Client: A tryptophan sits in a loop beside the helices of my target, a BON domain-containing protein from a Dehalococcoidia bacterium.

Target: MLEVEIRVMGHVNRDWSNMFGDLAITHKMDGSTTLSGSVRDQSELRGVLSALADLGLDLISVNTKTKSNANILHEGGD

Starting antibody Fv: VH: EVQLLESGGGLVQPGGSLRLSCAASGFSIRRSNMGWVRQAPGKGLEWVSSIWHHTGYTYYADSVKGRFTISRDNSKNTLYLQMNSLRAEDTAVYYCAKIVFTATSAWVDYWGQGTLVTVSS VL: DIQMTQSPSSLSASVGDRVTITCRASQYIDNALNWYQQKPGKAPKLLIYSANNLQSGVPSRFSGSGSGTDFTLTISSLQPEDFATYYCQQGWSLPFTFGQGTKVEIK

Predicted starting complex, target first:
């Protein structure tokens, strides 16, 4: 599982959230949109990024953390 | 040139099943959002089902949910609609649709010629 | 569900007339309103997407306007081939819904 935060420039219809693997959609006052939550792996993340690009939304940032039980003292790297 | 050709319509009794096919050419359905829109005889249009190509998300109208299944075979460039437990109110021309989604809208870019499904005793 | 109401339900006009068809959404849809033309026995054809964008290959006599809830399709000079039924469709919220249609007849 990957925890992701994806920021794009532009508005994304909140009804589209199911199409992005149930990522939460948050609109910001600066005109940007944040998609946040969990995806299974890198392949699902790339699918979401490809969908956003096809919608014409310019990518601002992608931040990810891997969840790992093997490193409990690691607070989750980016 | 984009073309969509439906087949598999016909006469069926209530409770029966049919599978509609839509052969696509001029583009890849693997990279396209696809769907089905129907029109009852002499009536308006109803969005029946769609599939979002990036995530595989499927949408169904409430009137068909649980009875109809949209699917595709990317190797044959073909979209399907499996219709089970058919009812008289499912009688319509069924159009295959190539759909454009934007961040805030959706529309049908190209329509097939349609295939007639008649559900009658 | 967002309900789409077209007006008028039918009209008759002469070649060369300016024809206006309206579509009202039951709630706000920004510019997510699309127009289709359907000739008898044929599939619909996209004319206008996102309120005012002309689809490739559609004659420039067709235009669209409006935003929010009230939208208009205009045919600036009606031609014999424009005999058809016209549908609006909102693409804002699932389920995507169509107006009941406007039948345009040539006198």
């Amino acid at each position: 599982m990957l925890e992701v935060e994806i920021r794009v420039m532009g508005h994304v219809n909140r009804d589209w959230s199911n199409m992005f693997g149930d990522l939460a959609i948050t609109h910001k006052m600066d005109g940007s949109t944040t998609l946040s939550g969990s995806v299974r792996d890198q392949s699902e993340l790339r699918g979401v990024l490809s969908a956003l690009a096809d919608l014409g939304l310019d990518l601002i940032s992608v931040n990810t953390k891997t969840k790992s039980n093997a490193n409990i003292l690691h607070e989750g790297g980016d | 040139e984009v073309q969509l050709l439906e087949s598999g319509g016909g006469l069926v009794q209530p409770g029966g099943s049919l599978r509609l096919s839509c052969a696509a050419s001029g583009f890849s359905i693997r990279r396209s959002n696809m769907g089905w829109v129907r029109q009852a005889p002499g009536k308006g249009l109803e969005w029946v089902s769609s599939i979002w190509h990036h995530t595989g998300y499927t949408y169904y109208a409430d009137s068909v949910k649980g009875r109809f299944t949209i699917s595709r075979d990317n190797s044959k460039n073909t979209l399907y609609l499996q219709m089970n437990s058919l009812r008289a109110e499912d009688t319509a021309v069924y159009y295959c649709a190539k759909i454009v989604f934007t961040a805030t809208s959706a529309w049908v870019d190209y329509w097939g010629q349609g295939t007639l499904v008649t559900v009658s005793s | 569900d967002i309900q789409m109401t077209q007006s008028p339900s039918s009209l008759s006009a002469s070649v060369g007339d300016r024809v206006t068809i309206t579509c009202r959404a039951s709630q706000y849809i920004d510019n997510a309103l699309n127009w289709y033309q359907q000739k008898p026995g044929k599939a619909p054809k996209l004319l206008i997407y996102s309120a005012n964008n002309l689809q490739s290959g559609v004659p420039s006599r067709f235009s669209g306007s409006g935003s929010g809830t009230d939208f208009t399709l205009t045919i600036s000079s009606l031609q014999p081939e424009d005999f058809a039924t016209y549908y609006c469709q909102q693409g804002w919220s699932l389920p995507f819904t169509f107006g009941q249609g406007t039948k345009v007849e040539i006198k």

Consultant: Numbering runs sequentially along each chain. Every structure and outcome here is computed, with no binder made or tested.

Client: How does heavy H54D alter recognition of the target?

Consultant: Predicted recognition worsens. This CDR-H2 histidine lies against a target helix at S50, A51 and D54, hydrogen-bonding to D54 and the S50 backbone. The mutant has no reliable placement, perhaps because aspartate repels target D54.

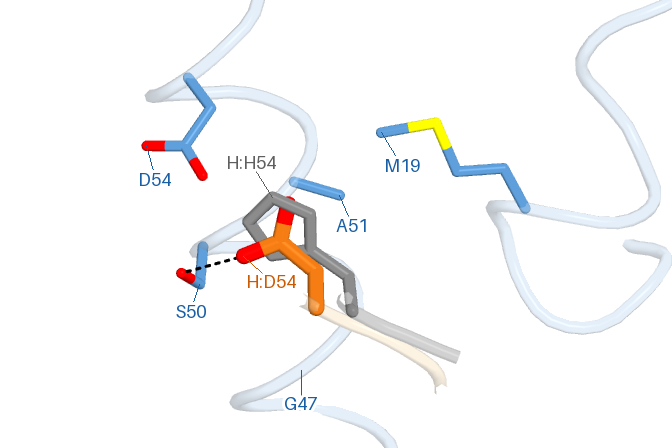
Heavy H54D near target S50, A51 and D54, with the old side chain gray, the new orange and the target blue. Only one of the repeated predictions is pictured each time, with dashes for its possible hydrogen bonds; a bond that most other predictions lack is treated as absent in the text.

Client: Is light S93N an upgrade over the incumbent?

Consultant: No, a predicted downgrade. The CDR-L3 serine hydrogen-bonds to target D15. Asparagine could in principle do likewise, but its binding arrangement is too uncertain to explain the loss.

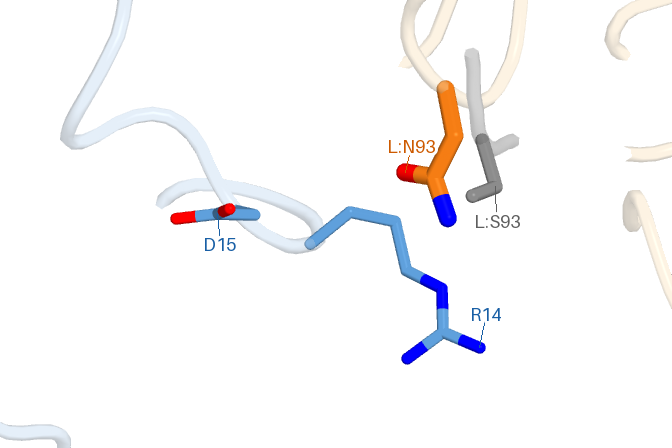
Light S93N beside target R14 and D15.

Client: Is heavy Y57R with light G91L a poorer binder?

Consultant: No, a predicted equivalent, so neither change stays. In CDR-H2, tyrosine rests on target N18 and M19; arginine meets M19 and G21 and forms salt bridges with D22 and E44. In CDR-L3, glycine grazes target W16, whereas leucine's backbone bonds to N13. The new bonds bring no net gain.

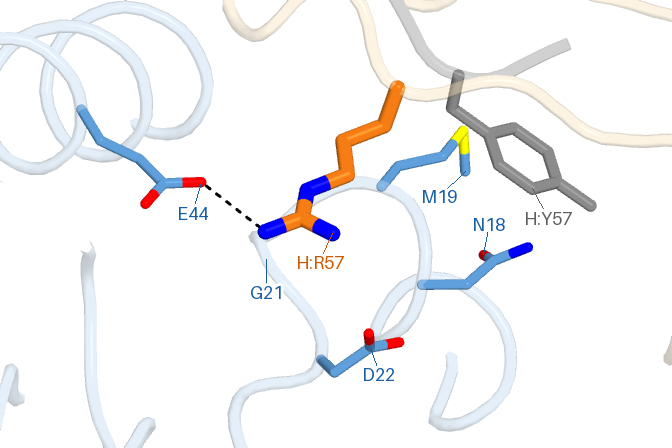
Heavy Y57R near target N18, M19, D22 and E44.

Client: Is heavy Y57T an upgrade or a downgrade?

Consultant: Neither; the prediction is a sideways move, and tyrosine stays. Threonine gives up target M19 but touches N18 and bonds to its backbone, while light L94 gains contact with W16. Those gains may offset the lost ring.

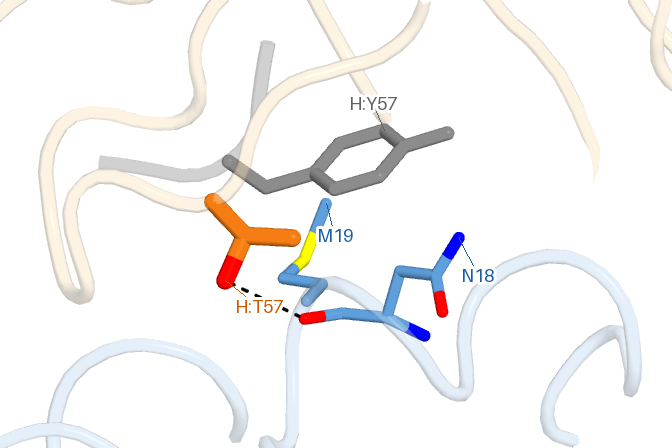
Heavy Y57T with target N18 and M19.

Client: With heavy A103T, would binding suffer?

Consultant: Yes, it is predicted to suffer. This CDR-H3 alanine touches target L57, and its backbone hydrogen-bonds to W16 and the N13 backbone. The mutant cannot be placed dependably; a branched side chain may crowd that close approach.

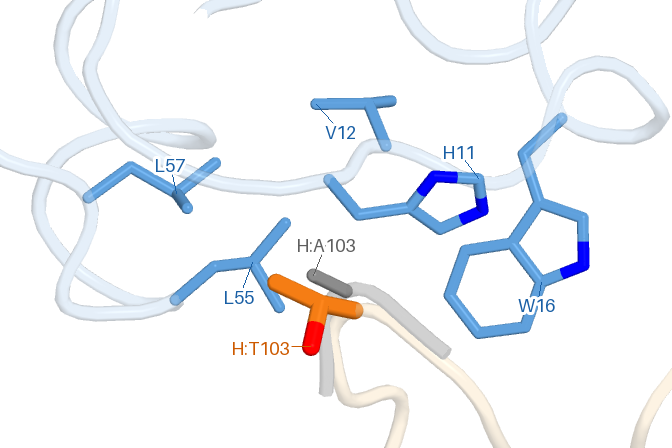
Heavy A103T among target V12, W16, L55 and L57.

Client: Is light W92S/S93K predicted to improve on the incumbent?

Consultant: Yes, an improvement, and it becomes the incumbent. Light position 92 keeps its backbone bond to target N13, which needs no tryptophan ring. Lysine trades serine's hydrogen bond for contact with D15, whose negative charge may suit it. Heavy T104 gains a backbone bond to N13, while heavy W52 leaves target L55. Neither change earns the credit alone.

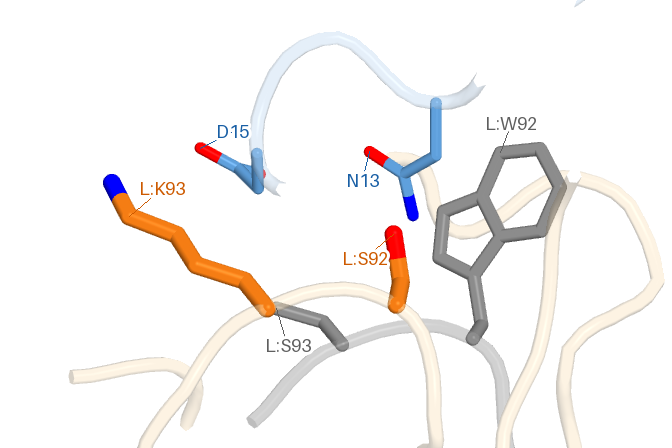
Light W92S/S93K beside target N13 and D15.

Client: What does heavy A103G do to recognition?

Consultant: Predicted recognition worsens sharply. Alanine's bonds and packing give way to glancing contact with target N13, W16 and L55. Heavy T102 and T104 lose their backbone bonds too, although light S92 gains a bond to W16 and light L94 reaches M19. Alanine seems to steady the loop without threonine's bulk.

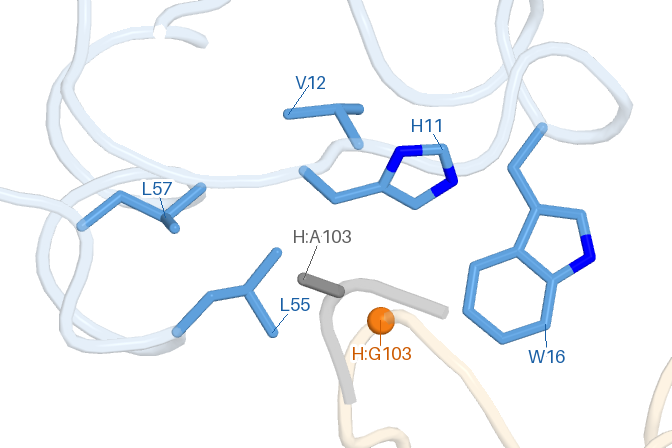
Heavy A103G among target V12, W16, L55 and L57.

Client: Is heavy W52F an upgrade?

Consultant: Yes, a predicted upgrade, and it is carried forward. The incumbent's CDR-H2 tryptophan contacts target M19; phenylalanine reaches M19, F20 and A51, and heavy T55 gains V48. The smaller ring probably fits this hydrophobic patch between helices better.

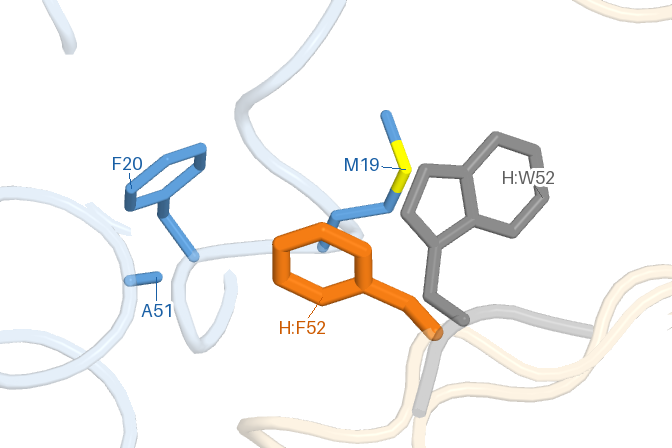
Heavy W52F against target M19, F20 and A51.

Client: Is heavy T102S with light F96Y a poorer binder?

Consultant: Yes, far poorer in the prediction. The CDR-H3 threonine skims target W16 and L55, serine only L55; either CDR-L3 ring just brushes W16. Yet the antibody shifts. Heavy F52 gains target W16, D54 and L55, but it and heavy H54 lose A51, and heavy T55 loses its bond to the M19 backbone. Either change could be responsible.

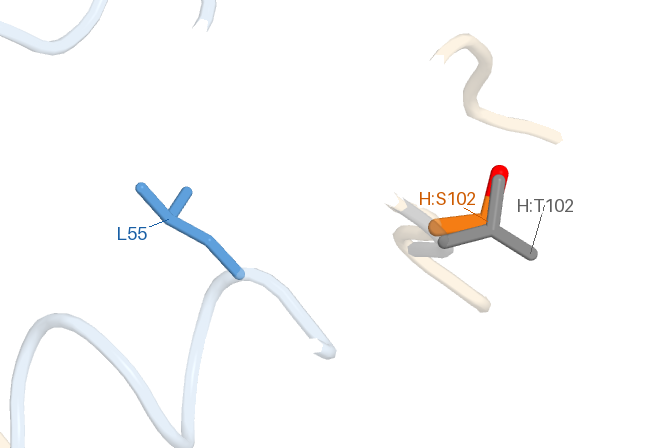
Heavy T102S near target L55, with the old binder laid onto the new pose.

Client: Upgrade or downgrade for heavy Y57F with light K93Q?

Consultant: A large predicted downgrade. Phenylalanine keeps target N18 but loses M19, and glutamine still touches D15. Removing the hydroxyl or the positive charge could matter, but these modest contact differences hardly explain the drop.

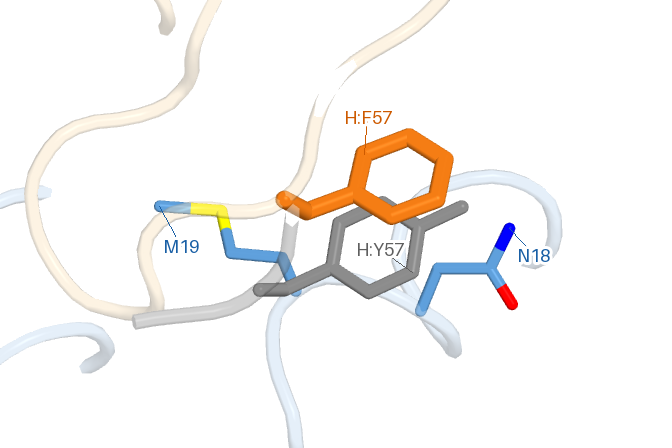
Heavy Y57F with target N18 and M19.

Client: Would binding suffer with heavy F52L/Y57E?

Consultant: Yes, severely, by prediction, and no trustworthy arrangement emerges. The changes remove both rings from target M19, one also covering F20 and A51, the other N18. Glutamate might be repelled by target D22 and E44, though its effect cannot be separated from leucine's.

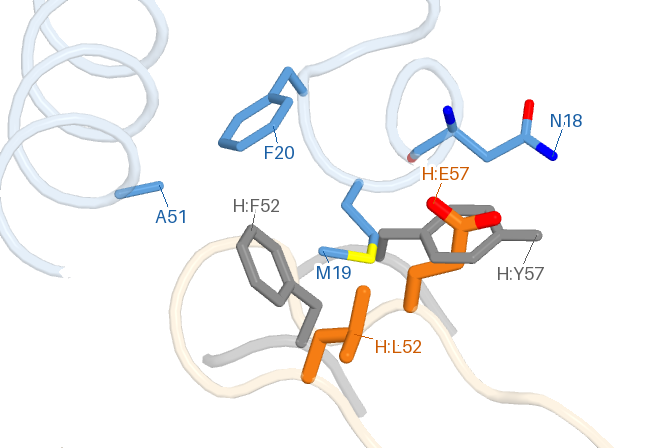
Heavy F52L/Y57E near target N18, M19, F20 and A51.

Client: Is heavy Y57W expected to be an improvement?

Consultant: No, a predicted step backward. Tryptophan lies against target N18 and M19 just as tyrosine does, so the contacts leave the loss unexplained.

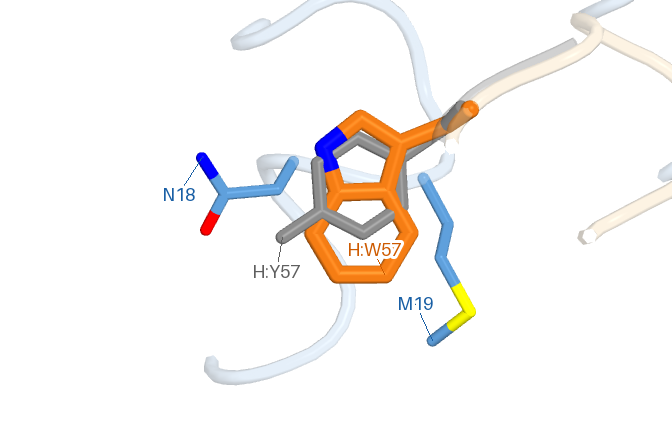
Heavy Y57W with target N18 and M19.

Client: How does heavy T55L affect recognition?

Consultant: Predicted recognition worsens. This CDR-H2 threonine bonds to the target's M19 backbone and touches V48. Leucine, which has no hydroxyl, meets E44 and G47 instead. Heavy H53 gains a bond to target D54, but heavy F52 loses A51. Threonine's hydrogen bond seems worth more than added bulk.

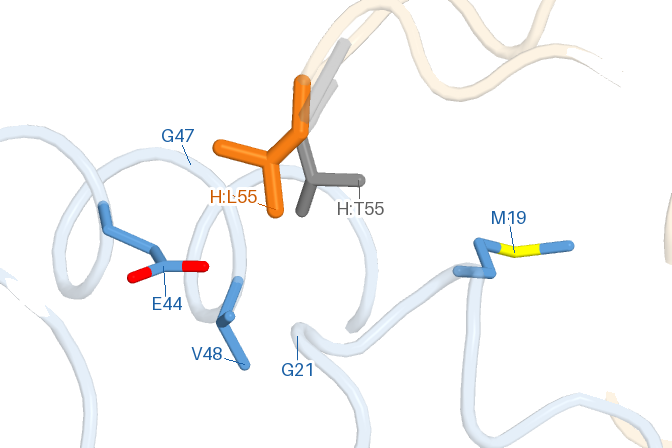
Heavy T55L among target M19, E44, G47 and V48.

Client: Is heavy S105P an upgrade?

Consultant: No, a steep predicted downgrade. The CDR-H3 serine only grazes target W16, yet the mutant has no dependable placement. Proline restricts the backbone and may distort the neighbouring stretch that bonds to N13 and W16.

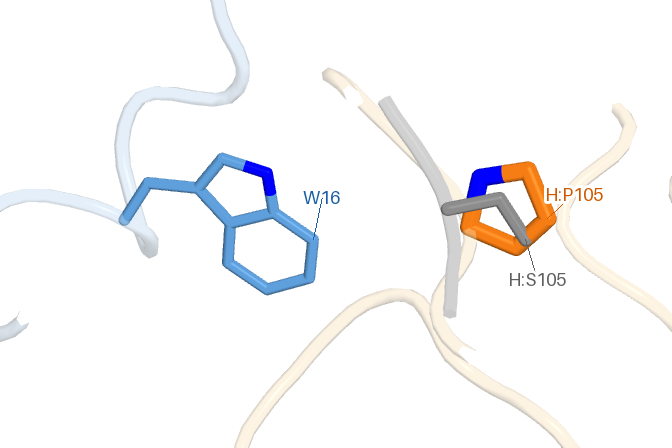
Heavy S105P near target W16, with the mutant laid onto the earlier design's pose.

Client: Is heavy H53A a poorer binder?

Consultant: No, a better one in the prediction, and it becomes the incumbent. This CDR-H2 histidine has no lasting target contact, and alanine scarcely reaches A51. Its neighbours rearrange: heavy F52 trades target A51 for N18, heavy H54 trades packing against D54 for G47, and heavy Y57 trades N18 for F20. Less bulk may let the loop settle.

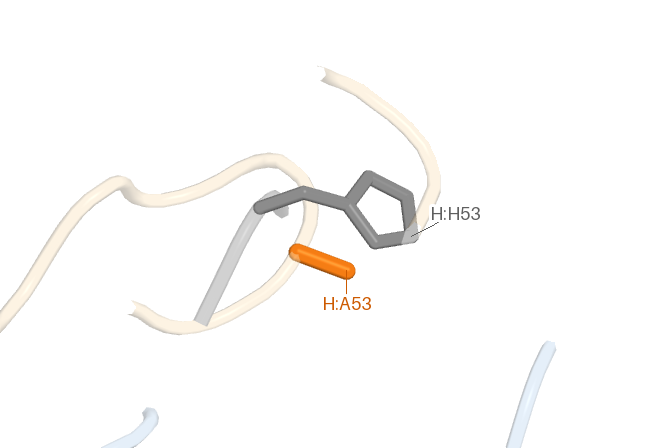
Heavy H53A, with no target residue close enough to be drawn.

Client: Is heavy G56L with light K93S an upgrade or a downgrade?

Consultant: A large predicted downgrade. The CDR-H2 glycine makes no steady contact, and leucine merely brushes target D54. Serine retains little of lysine's contact with D15. The antibody shifts, with heavy N33 bonding to the target's D54 backbone, heavy F52 leaving N18 for W16 and D54, and heavy H54 losing G47 and A51. Lost flexibility or lost charge could be to blame.

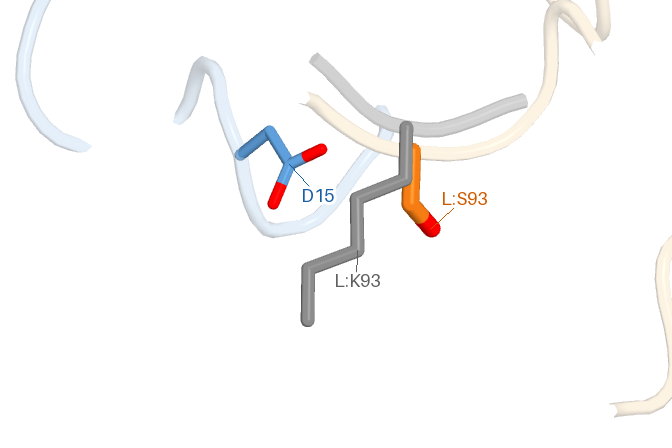
Light K93S beside target D15, with the old binder laid onto the new pose.

Client: Which design is best overall?

Consultant: The one carrying heavy W52F/H53A and light W92S/S93K. Its predicted binding is far better than the start's, and its interface is modelled with confidence.

Final design: VH: EVQLLESGGGLVQPGGSLRLSCAASGFSIRRSNMGWVRQAPGKGLEWVSSIFAHTGYTYYADSVKGRFTISRDNSKNTLYLQMNSLRAEDTAVYYCAKIVFTATSAWVDYWGQGTLVTVSS VL: DIQMTQSPSSLSASVGDRVTITCRASQYIDNALNWYQQKPGKAPKLLIYSANNLQSGVPSRFSGSGSGTDFTLTISSLQPEDFATYYCQQGSKLPFTFGQGTKVEIK

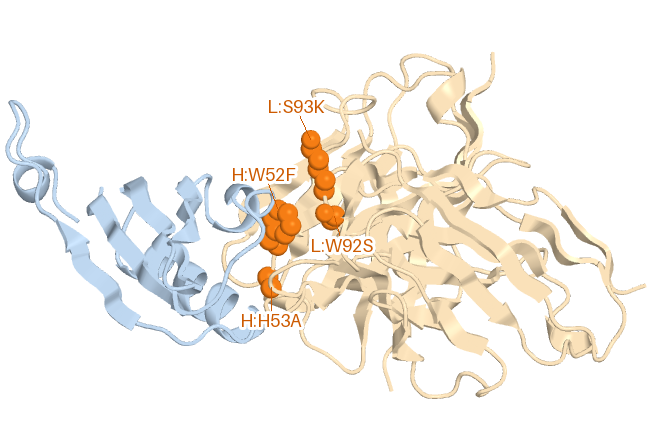
The final complex, target pale blue and binder pale orange, with changed side chains as orange spheres.

Client: What does this target want from a binder?

Consultant: On the target's N13 to W16 loop, the predictions favor backbone hydrogen bonds from heavy T102, A103 and T104 and light S92 and L94. Heavy F101, heavy A106 and light F96 supply nonpolar packing around W16. Light K93 lies against D15, though its benefit appears only together with light S92.

Along the helices, they favor phenylalanine at heavy 52 against target M19, a small residue at heavy 53, histidine at heavy 54 bonding to target D54, and threonine at heavy 55 bonding to the M19 backbone. Heavy Y57 ends up bonded to target E44, though threonine there does about as well in the starting design.

They disfavor aspartate at heavy 54, leucine at heavy 55, tryptophan at heavy 57, glycine or threonine at heavy 103, proline at heavy 105 and asparagine at light 93.